# Antibody variants against a Pokkaliibacter DUF6916 family protein

The target is a DUF6916 family protein from Pokkaliibacter, or possibly one domain of it: MTIPVDLSIVSHEDFHKVLGNTFVVENTGIECTLTSVSARKPHPDLPRTPFSLTFTSNSKAILPQGTYHLINPDLPDLSIFIVPIKEEQTGIVYQAVFN

The starting antibody Fv, numbered sequentially along each chain: VH: EVQLVESGGGLVQPGGSLKLSCAASGFTLKNDQLHWVRQASGKGLEWVGRIVLVFSRTATAYAASMRGRLTISRDDSKNTAFLQMNSLKSDDTAMYYCVIDPKSEPDQWGQGTLVTVSS VL: DIVMTQSPLSLSVTPGEPASISCRSSQSLLAGDGNNYLEWYLQKPGQSPQPLIYLASKRESGVPDRFSGSGSGTDFTLKIIRVEAEDAGTYYCMQVLKFPYTFGQGTRLEIK

Predicted starting complex, target first:
Amino acid sequence: MTIPVDLSIVSHEDFHKVLGNTFVVENTGIECTLTSVSARKPHPDLPRTPFSLTFTSNSKAILPQGTYHLINPDLPDLSIFIVPIKEEQTGIVYQAVFN
Amino acid sequence: EVQLVESGGGLVQPGGSLKLSCAASGFTLKNDQLHWVRQASGKGLEWVGRIVLVFSRTATAYAASMRGRLTISRDDSKNTAFLQMNSLKSDDTAMYYCVIDPKSEPDQWGQGTLVTVSS
Amino acid sequence: DIVMTQSPLSLSVTPGEPASISCRSSQSLLAGDGNNYLEWYLQKPGQSPQPLIYLASKRESGVPDRFSGSGSGTDFTLKIIRVEAEDAGTYYCMQVLKFPYTFGQGTRLEIK
């Protein structure tokens, strides 16, 4: 088991580099794809530009909101809190928000 | 003034090894995604692999056809990336290019270095 | 892997006339940010590929206005309004959304 990425130091630019990549949600049998990275306006009181991500799964099964290990062998391991926000034709869209 | 220069190509026998270099000038290599792409004579372009700094970690990926035979690395003090190729086969004969891909900006390509794998 | 398919594979054009090259991907290249992660390259004889278009429709610095890219999702087009002799070469589309990045087979443009 590798040490997951420290999310306090990541940026929307990091996730932009890996947009479109697919991750296995560990222990769920579900696969999801990073489908968007949306940066918000900088705010002088915030340590980084706020941003949100969407992950779109390949299954109609709905994962409850929570923290999941997202694994791609070509990328560092991620441990991200995600929330189901929308049902689509072939899967579920989840959102992660970073402030 | 921005430049990528590949080197290290040459003639090698099947089963041999070669280490290609990609020297960057005019920008700092570690901040960008670096890809290796190859082109056999008269053929199309084929992605070989990449090295990227993401989430404060270095991550590599390789084409399935080459997996297990390649290592991509970077020496930040020399502003240079490398492609180590092992167990070379005749169908690895190609021009090898390094490419900087900032994803939302135009790519920069080197001039290429030729690898010939022949008995 | 995302398969990129170009058509035609070859065309011959009289100088001053238009040319159009199609690229189709096996999966959508449209991301949630509204961008299509598709690039076009020109490889002139004896040279390395040079970038022309990024994000499907944005011209690289120094690329003449006669080049334009369009399309969204899975269907993309590169157009040259008035072909010049220096435009001869092989054009490639490339998807840069998902690893492994993949290329179309190339379209050879010859000038009559």

All structures and binding effects here are computed predictions, not experimental measurements.

## Heavy R50E and A59G

In CDR-H2, heavy R50 hydrogen-bonds to the backbone of target D74, while heavy A59 grazes target D74, L75 and P76. Is binding enhanced by R50E with A59G?

No, it is predicted to be greatly diminished, and the starting design remains our reference. No reliable pose emerges. Glutamate cannot donate arginine's hydrogen bond and would put a negative charge near an aspartate, though the added flexibility of glycine may also matter.

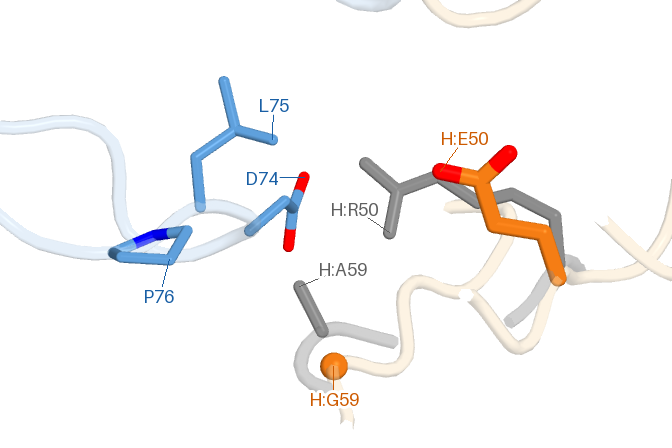
Heavy R50E and A59G overlaid on the reference pose near target D74, L75 and P76, with old side chains gray, new ones orange and target residues blue. These views use one predicted model apiece and draw its polar contacts as dashes; the text counts only contacts that most of the models share.

## Heavy F55M and light F99W

Heavy F55 in CDR-H2 nestles among target V5, V10, D14, F15, P76 and L78, and its backbone hydrogen-bonds to D14. Light F99 in CDR-L3 rests on target N21. Could F55M with F99W boost affinity?

No, the pair is predicted to reduce it sharply. The complex cannot be placed with confidence. Flexible methionine may fill this largely hydrophobic patch less well than a flat ring, or tryptophan may be too bulky beside N21.

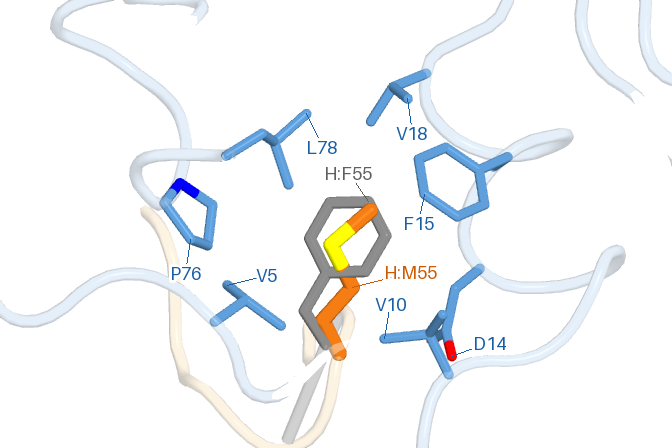
Heavy F55M among target V5, V10, D14, F15, P76 and L78.

## Heavy L53D and K103R

Heavy L53 in CDR-H2 makes a backbone hydrogen bond to target K17, and heavy K103 in CDR-H3 lies against target H16 and L19. What would you expect from L53D with K103R?

Expect weaker binding. Heavy D53 keeps the backbone bond and R103 bonds to the backbone of target L19, but the pose shifts. Light G32, Y37 and L97 lose their contacts with target T35, L19 and G20, respectively, which probably outweighs the new bond.

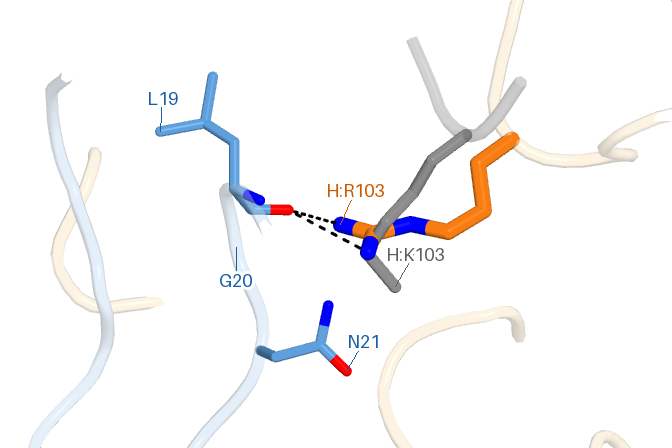
Heavy K103R near target L19, G20 and N21, with the reference overlaid on the variant's pose.

## Light A31L

Light A31 in CDR-L1 sets its lone methyl group against target L19. Does A31L enhance binding?

Yes, the prediction improves, and this variant becomes the reference. Leucine reaches target L19, G20 and T35, and light D33 gains a backbone-to-backbone hydrogen bond with T35. Heavy R50 loses its bond, and light Y37 and L97 lose packing, but covering more surface with a larger nonpolar side chain apparently more than compensates.

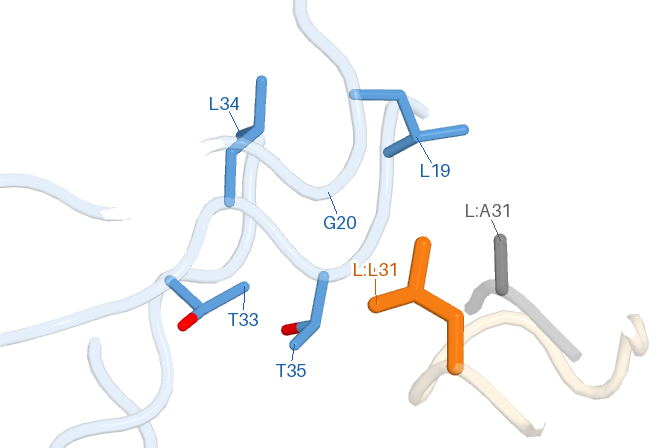
Light A31L beside target L19, G20 and T35.

## Light L31H and K98Q

Light L31 now spans target L19, G20 and T35, whereas light K98 in CDR-L3 only brushes target G20 and T22. Could L31H with K98Q raise affinity?

No, a steep drop is predicted, with no trustworthy pose. Histidine's rigid, polar ring may be a poor substitute for leucine here, although this pair alone cannot tell us which mutation is responsible.

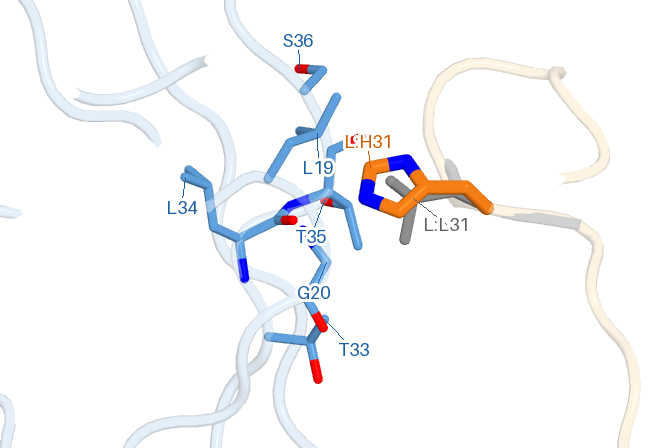
Light L31H overlaid on the reference pose near target L19, G20 and T35.

## Heavy R57Y

Heavy R57 in CDR-H2 hydrogen-bonds to the backbone of target I3 and P4 and lies against V5 and P76. What should R57Y do?

Expect binding to weaken. Tyrosine retains only the P76 contact, and new packing of heavy V52 on target K17 and heavy F55 on target V18 does not make up the difference. Arginine's reach and multiple hydrogen-bond donors seem well suited to the backbone carbonyls near the target's N-terminus.

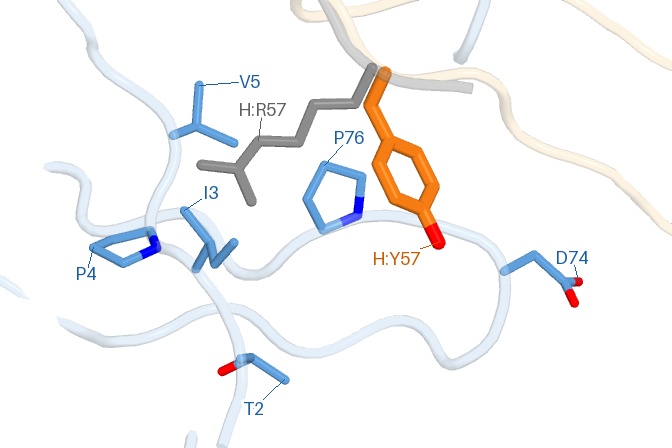
Heavy R57Y near target I3, P4, V5 and P76.

## Heavy Q33I and light E60S

Heavy Q33 in CDR-H1 makes only glancing contact with target K17, and light E60 in CDR-L2 has no stable contact. Is binding enhanced by Q33I with E60S?

Yes, it is predicted to be, so both mutations enter the reference. Heavy I33 packs against target K17, heavy R50 regains its bond to target D74, and heavy V54 settles against target P76. Isoleucine plausibly suits the hydrocarbon stem of the lysine. Light S60 stays clear of the target, but an indirect contribution remains possible.

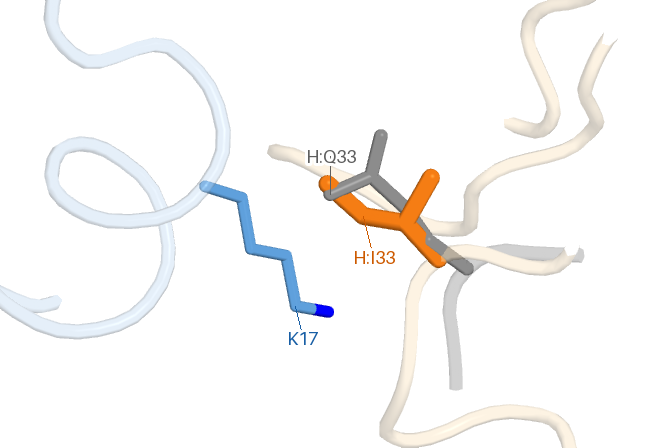
Heavy Q33I beside target K17.

## Light D33S and Y37G

In CDR-L1, light D33 shares a backbone hydrogen bond with target T35, and light Y37 skims target L19. Could D33S with Y37G boost affinity?

No, the pair likely reduces it. Light S33 only grazes T35, G37 makes no lasting contact, and light L31 slips off target G20 and T35. Heavy V54 also leaves target P76. Glycine may loosen the loop that presents L31, or serine may alter its shape.

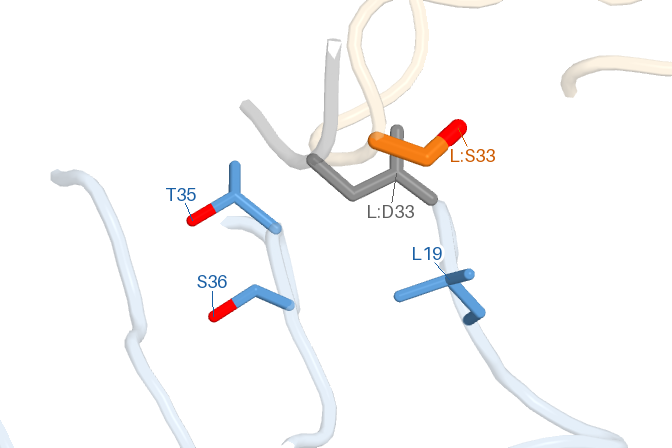
Light D33S near target L19, T35 and S36.

## Heavy I33F and V54I

Heavy I33 rests on target K17, and heavy V54 in CDR-H2 fits against target D14, K17 and P76. What would you expect from enlarging both with I33F and V54I?

Expect weaker binding. Yet heavy F33 still meets K17, I54 adds target V18 to valine's contacts, and heavy N31 gains a backbone hydrogen bond to K17. These contacts do not explain the decline; crowding is only a guess.

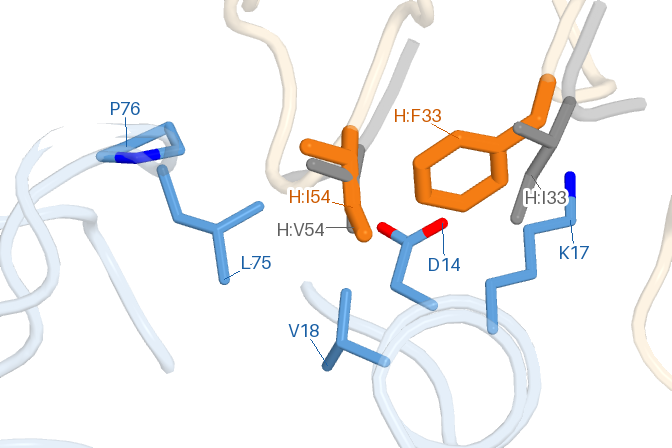
Heavy I33F and V54I near target D14, K17, V18 and P76.

## Heavy K103I

In the current reference, heavy K103 lies against target L19 and hydrogen-bonds to its backbone. Does K103I enhance binding?

No, predicted binding is diminished. Isoleucine packs against target K17 instead, and heavy V54 loses target P76. A shorter, nonpolar side chain cannot replace lysine's hydrogen bond, which may account for the loss.

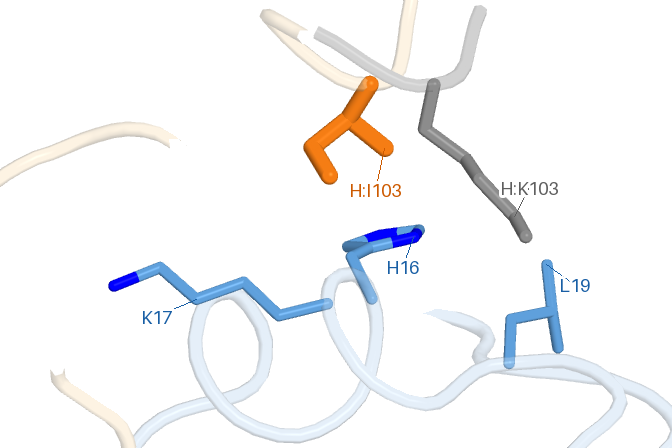
Heavy K103I near target H16, K17 and L19.

## Light G32M and Y37N

In CDR-L1, light G32 and Y37 make only faint contact with target T35 and L19, respectively. Could G32M with Y37N boost affinity?

Yes, a gain is predicted, and both are carried into a new reference. Light M32 packs across target T35 and V93, and light F99 gains packing on target N21, although light D33 loses its bond to T35. Methionine probably helps by covering strand surface that glycine cannot reach. Light N37 has no persistent contact, but its share of the effect is unresolved.

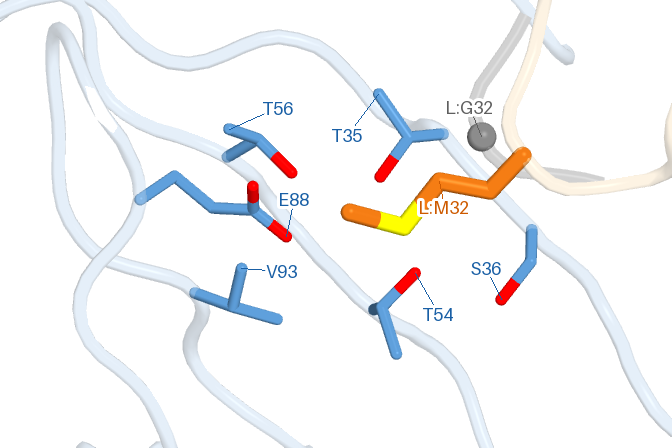
Light G32M near target T35, T54, T56 and V93.

## Light L31N and L97S

Light L31 covers target L19, G20 and T35, and light L97 in CDR-L3 now sits against G20 too. What should we expect from L31N with L97S?

Expect a weaker interaction. Light N31 only brushes T35, and S97 scarcely reaches G20. Light K98 loses its packing on target N21, light F99 its backbone bond to N21, and heavy V54 its contact with target P76. The two polar replacements apparently give up nonpolar coverage that helps seat the light chain.

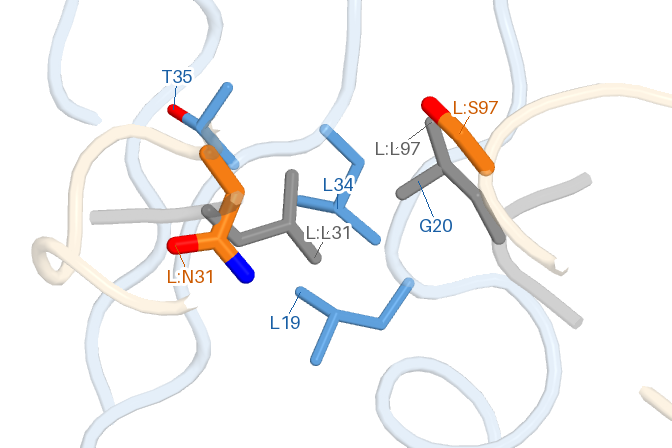
Light L31N and L97S near target L19, G20 and T35.

## Heavy R50I and light M32T

Heavy R50 bonds to the backbone of target D74, while light M32 lies across target T35 and V93. Is binding enhanced by R50I with M32T?

No, it is predicted to fall substantially. The antibody adopts a different pose, with heavy I50 grazing target P4 and light T32 hydrogen-bonding to target T67, including its backbone. Giving up contacts on both chains at once may be what dislodges it.

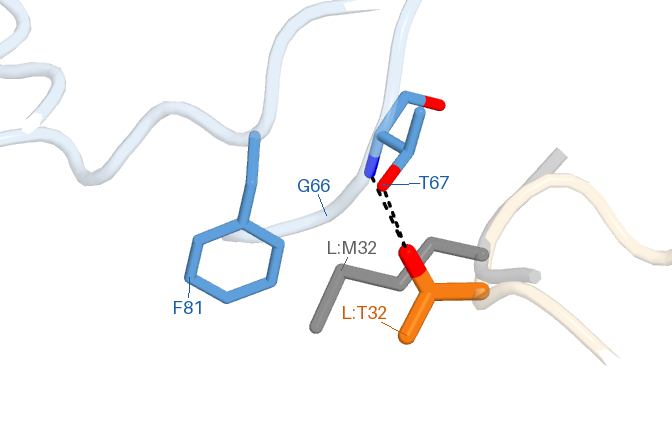
Light M32T near target G66, T67 and F81, with the reference overlaid on the variant's pose.

## Heavy V54N and light F99T

Heavy V54 contacts target D14, K17 and P76. Light F99 both rests on target N21 and bonds to it through its backbone. Could V54N with F99T raise affinity?

No, a large reduction is predicted, and no dependable pose is found. Both mutations replace nonpolar packing groups with polar ones, so either could be at fault.

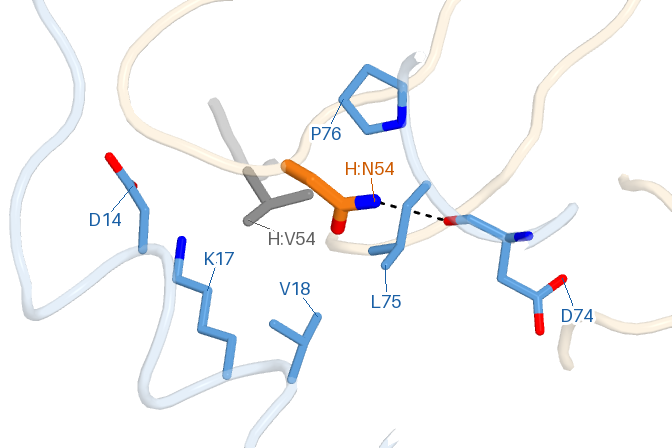
Heavy V54N near target D14, K17 and P76.

## Light K98Q

Light K98 now packs against target N21. What would you expect from K98Q alone?

Expect roughly unchanged binding, so the reference keeps its lysine. Glutamine preserves the N21 contact and adds a hydrogen bond to target T22, perhaps worth little in competition with water. This tolerance suggests that L31H drove the loss when the two were paired, although that was in an earlier background.

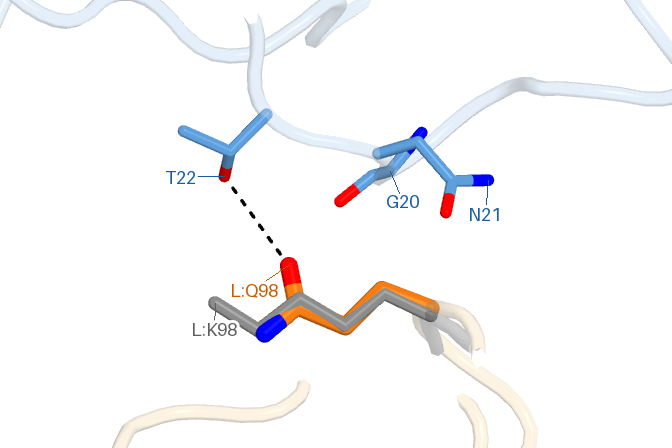
Light K98Q beside target G20, N21 and T22.

## What does this target want from a binder?

The best design carries heavy Q33I and light A31L, G32M, Y37N and E60S. It has a confidently modelled interface and is predicted to bind far better than the start.

Its sequence is: VH: EVQLVESGGGLVQPGGSLKLSCAASGFTLKNDILHWVRQASGKGLEWVGRIVLVFSRTATAYAASMRGRLTISRDDSKNTAFLQMNSLKSDDTAMYYCVIDPKSEPDQWGQGTLVTVSS VL: DIVMTQSPLSLSVTPGEPASISCRSSQSLLLMDGNNNLEWYLQKPGQSPQPLIYLASKRSSGVPDRFSGSGSGTDFTLKIIRVEAEDAGTYYCMQVLKFPYTFGQGTRLEIK

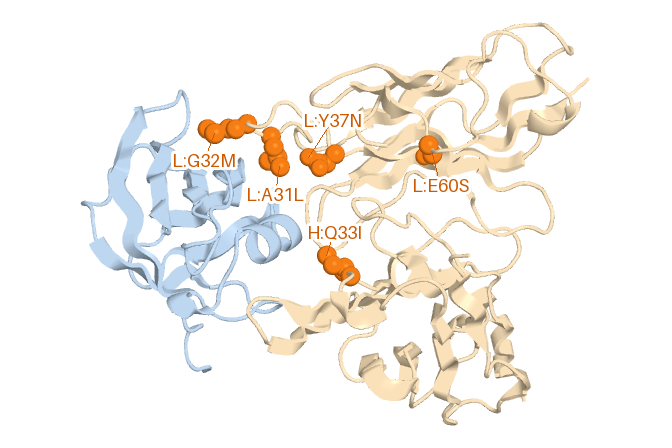
The final complex, with the target pale blue, the antibody pale orange and side chains that differ from the start as orange spheres.

On the heavy chain, the predictions favor an intact CDR-H2. The aromatic F55 covers the patch around target V5, V10, F15, P76 and L78, while R50 and R57 donate hydrogen bonds to the target backbone at D74 and at I3 and P4. Compact aliphatic residues, I33 and V54, suit target K17, which also bonds to the backbone of heavy L53. Lysine is preferred to isoleucine at heavy 103.

On the light chain, they favor nonpolar side chains along the target's strands: L31 over L19, G20 and T35, M32 over T35 and V93, L97 on G20, and F99 on N21. Light 98 accepts lysine or glutamine.

The predictions argue against removing either heavy-chain arginine, making these packing positions polar, or enlarging heavy 33 and 54 together. Much of that evidence comes from paired mutations, so individual preferences remain inferences. Extra contacts alone do not ensure better predicted binding: the favored variants add nonpolar packing where there was little, while preserving the pose.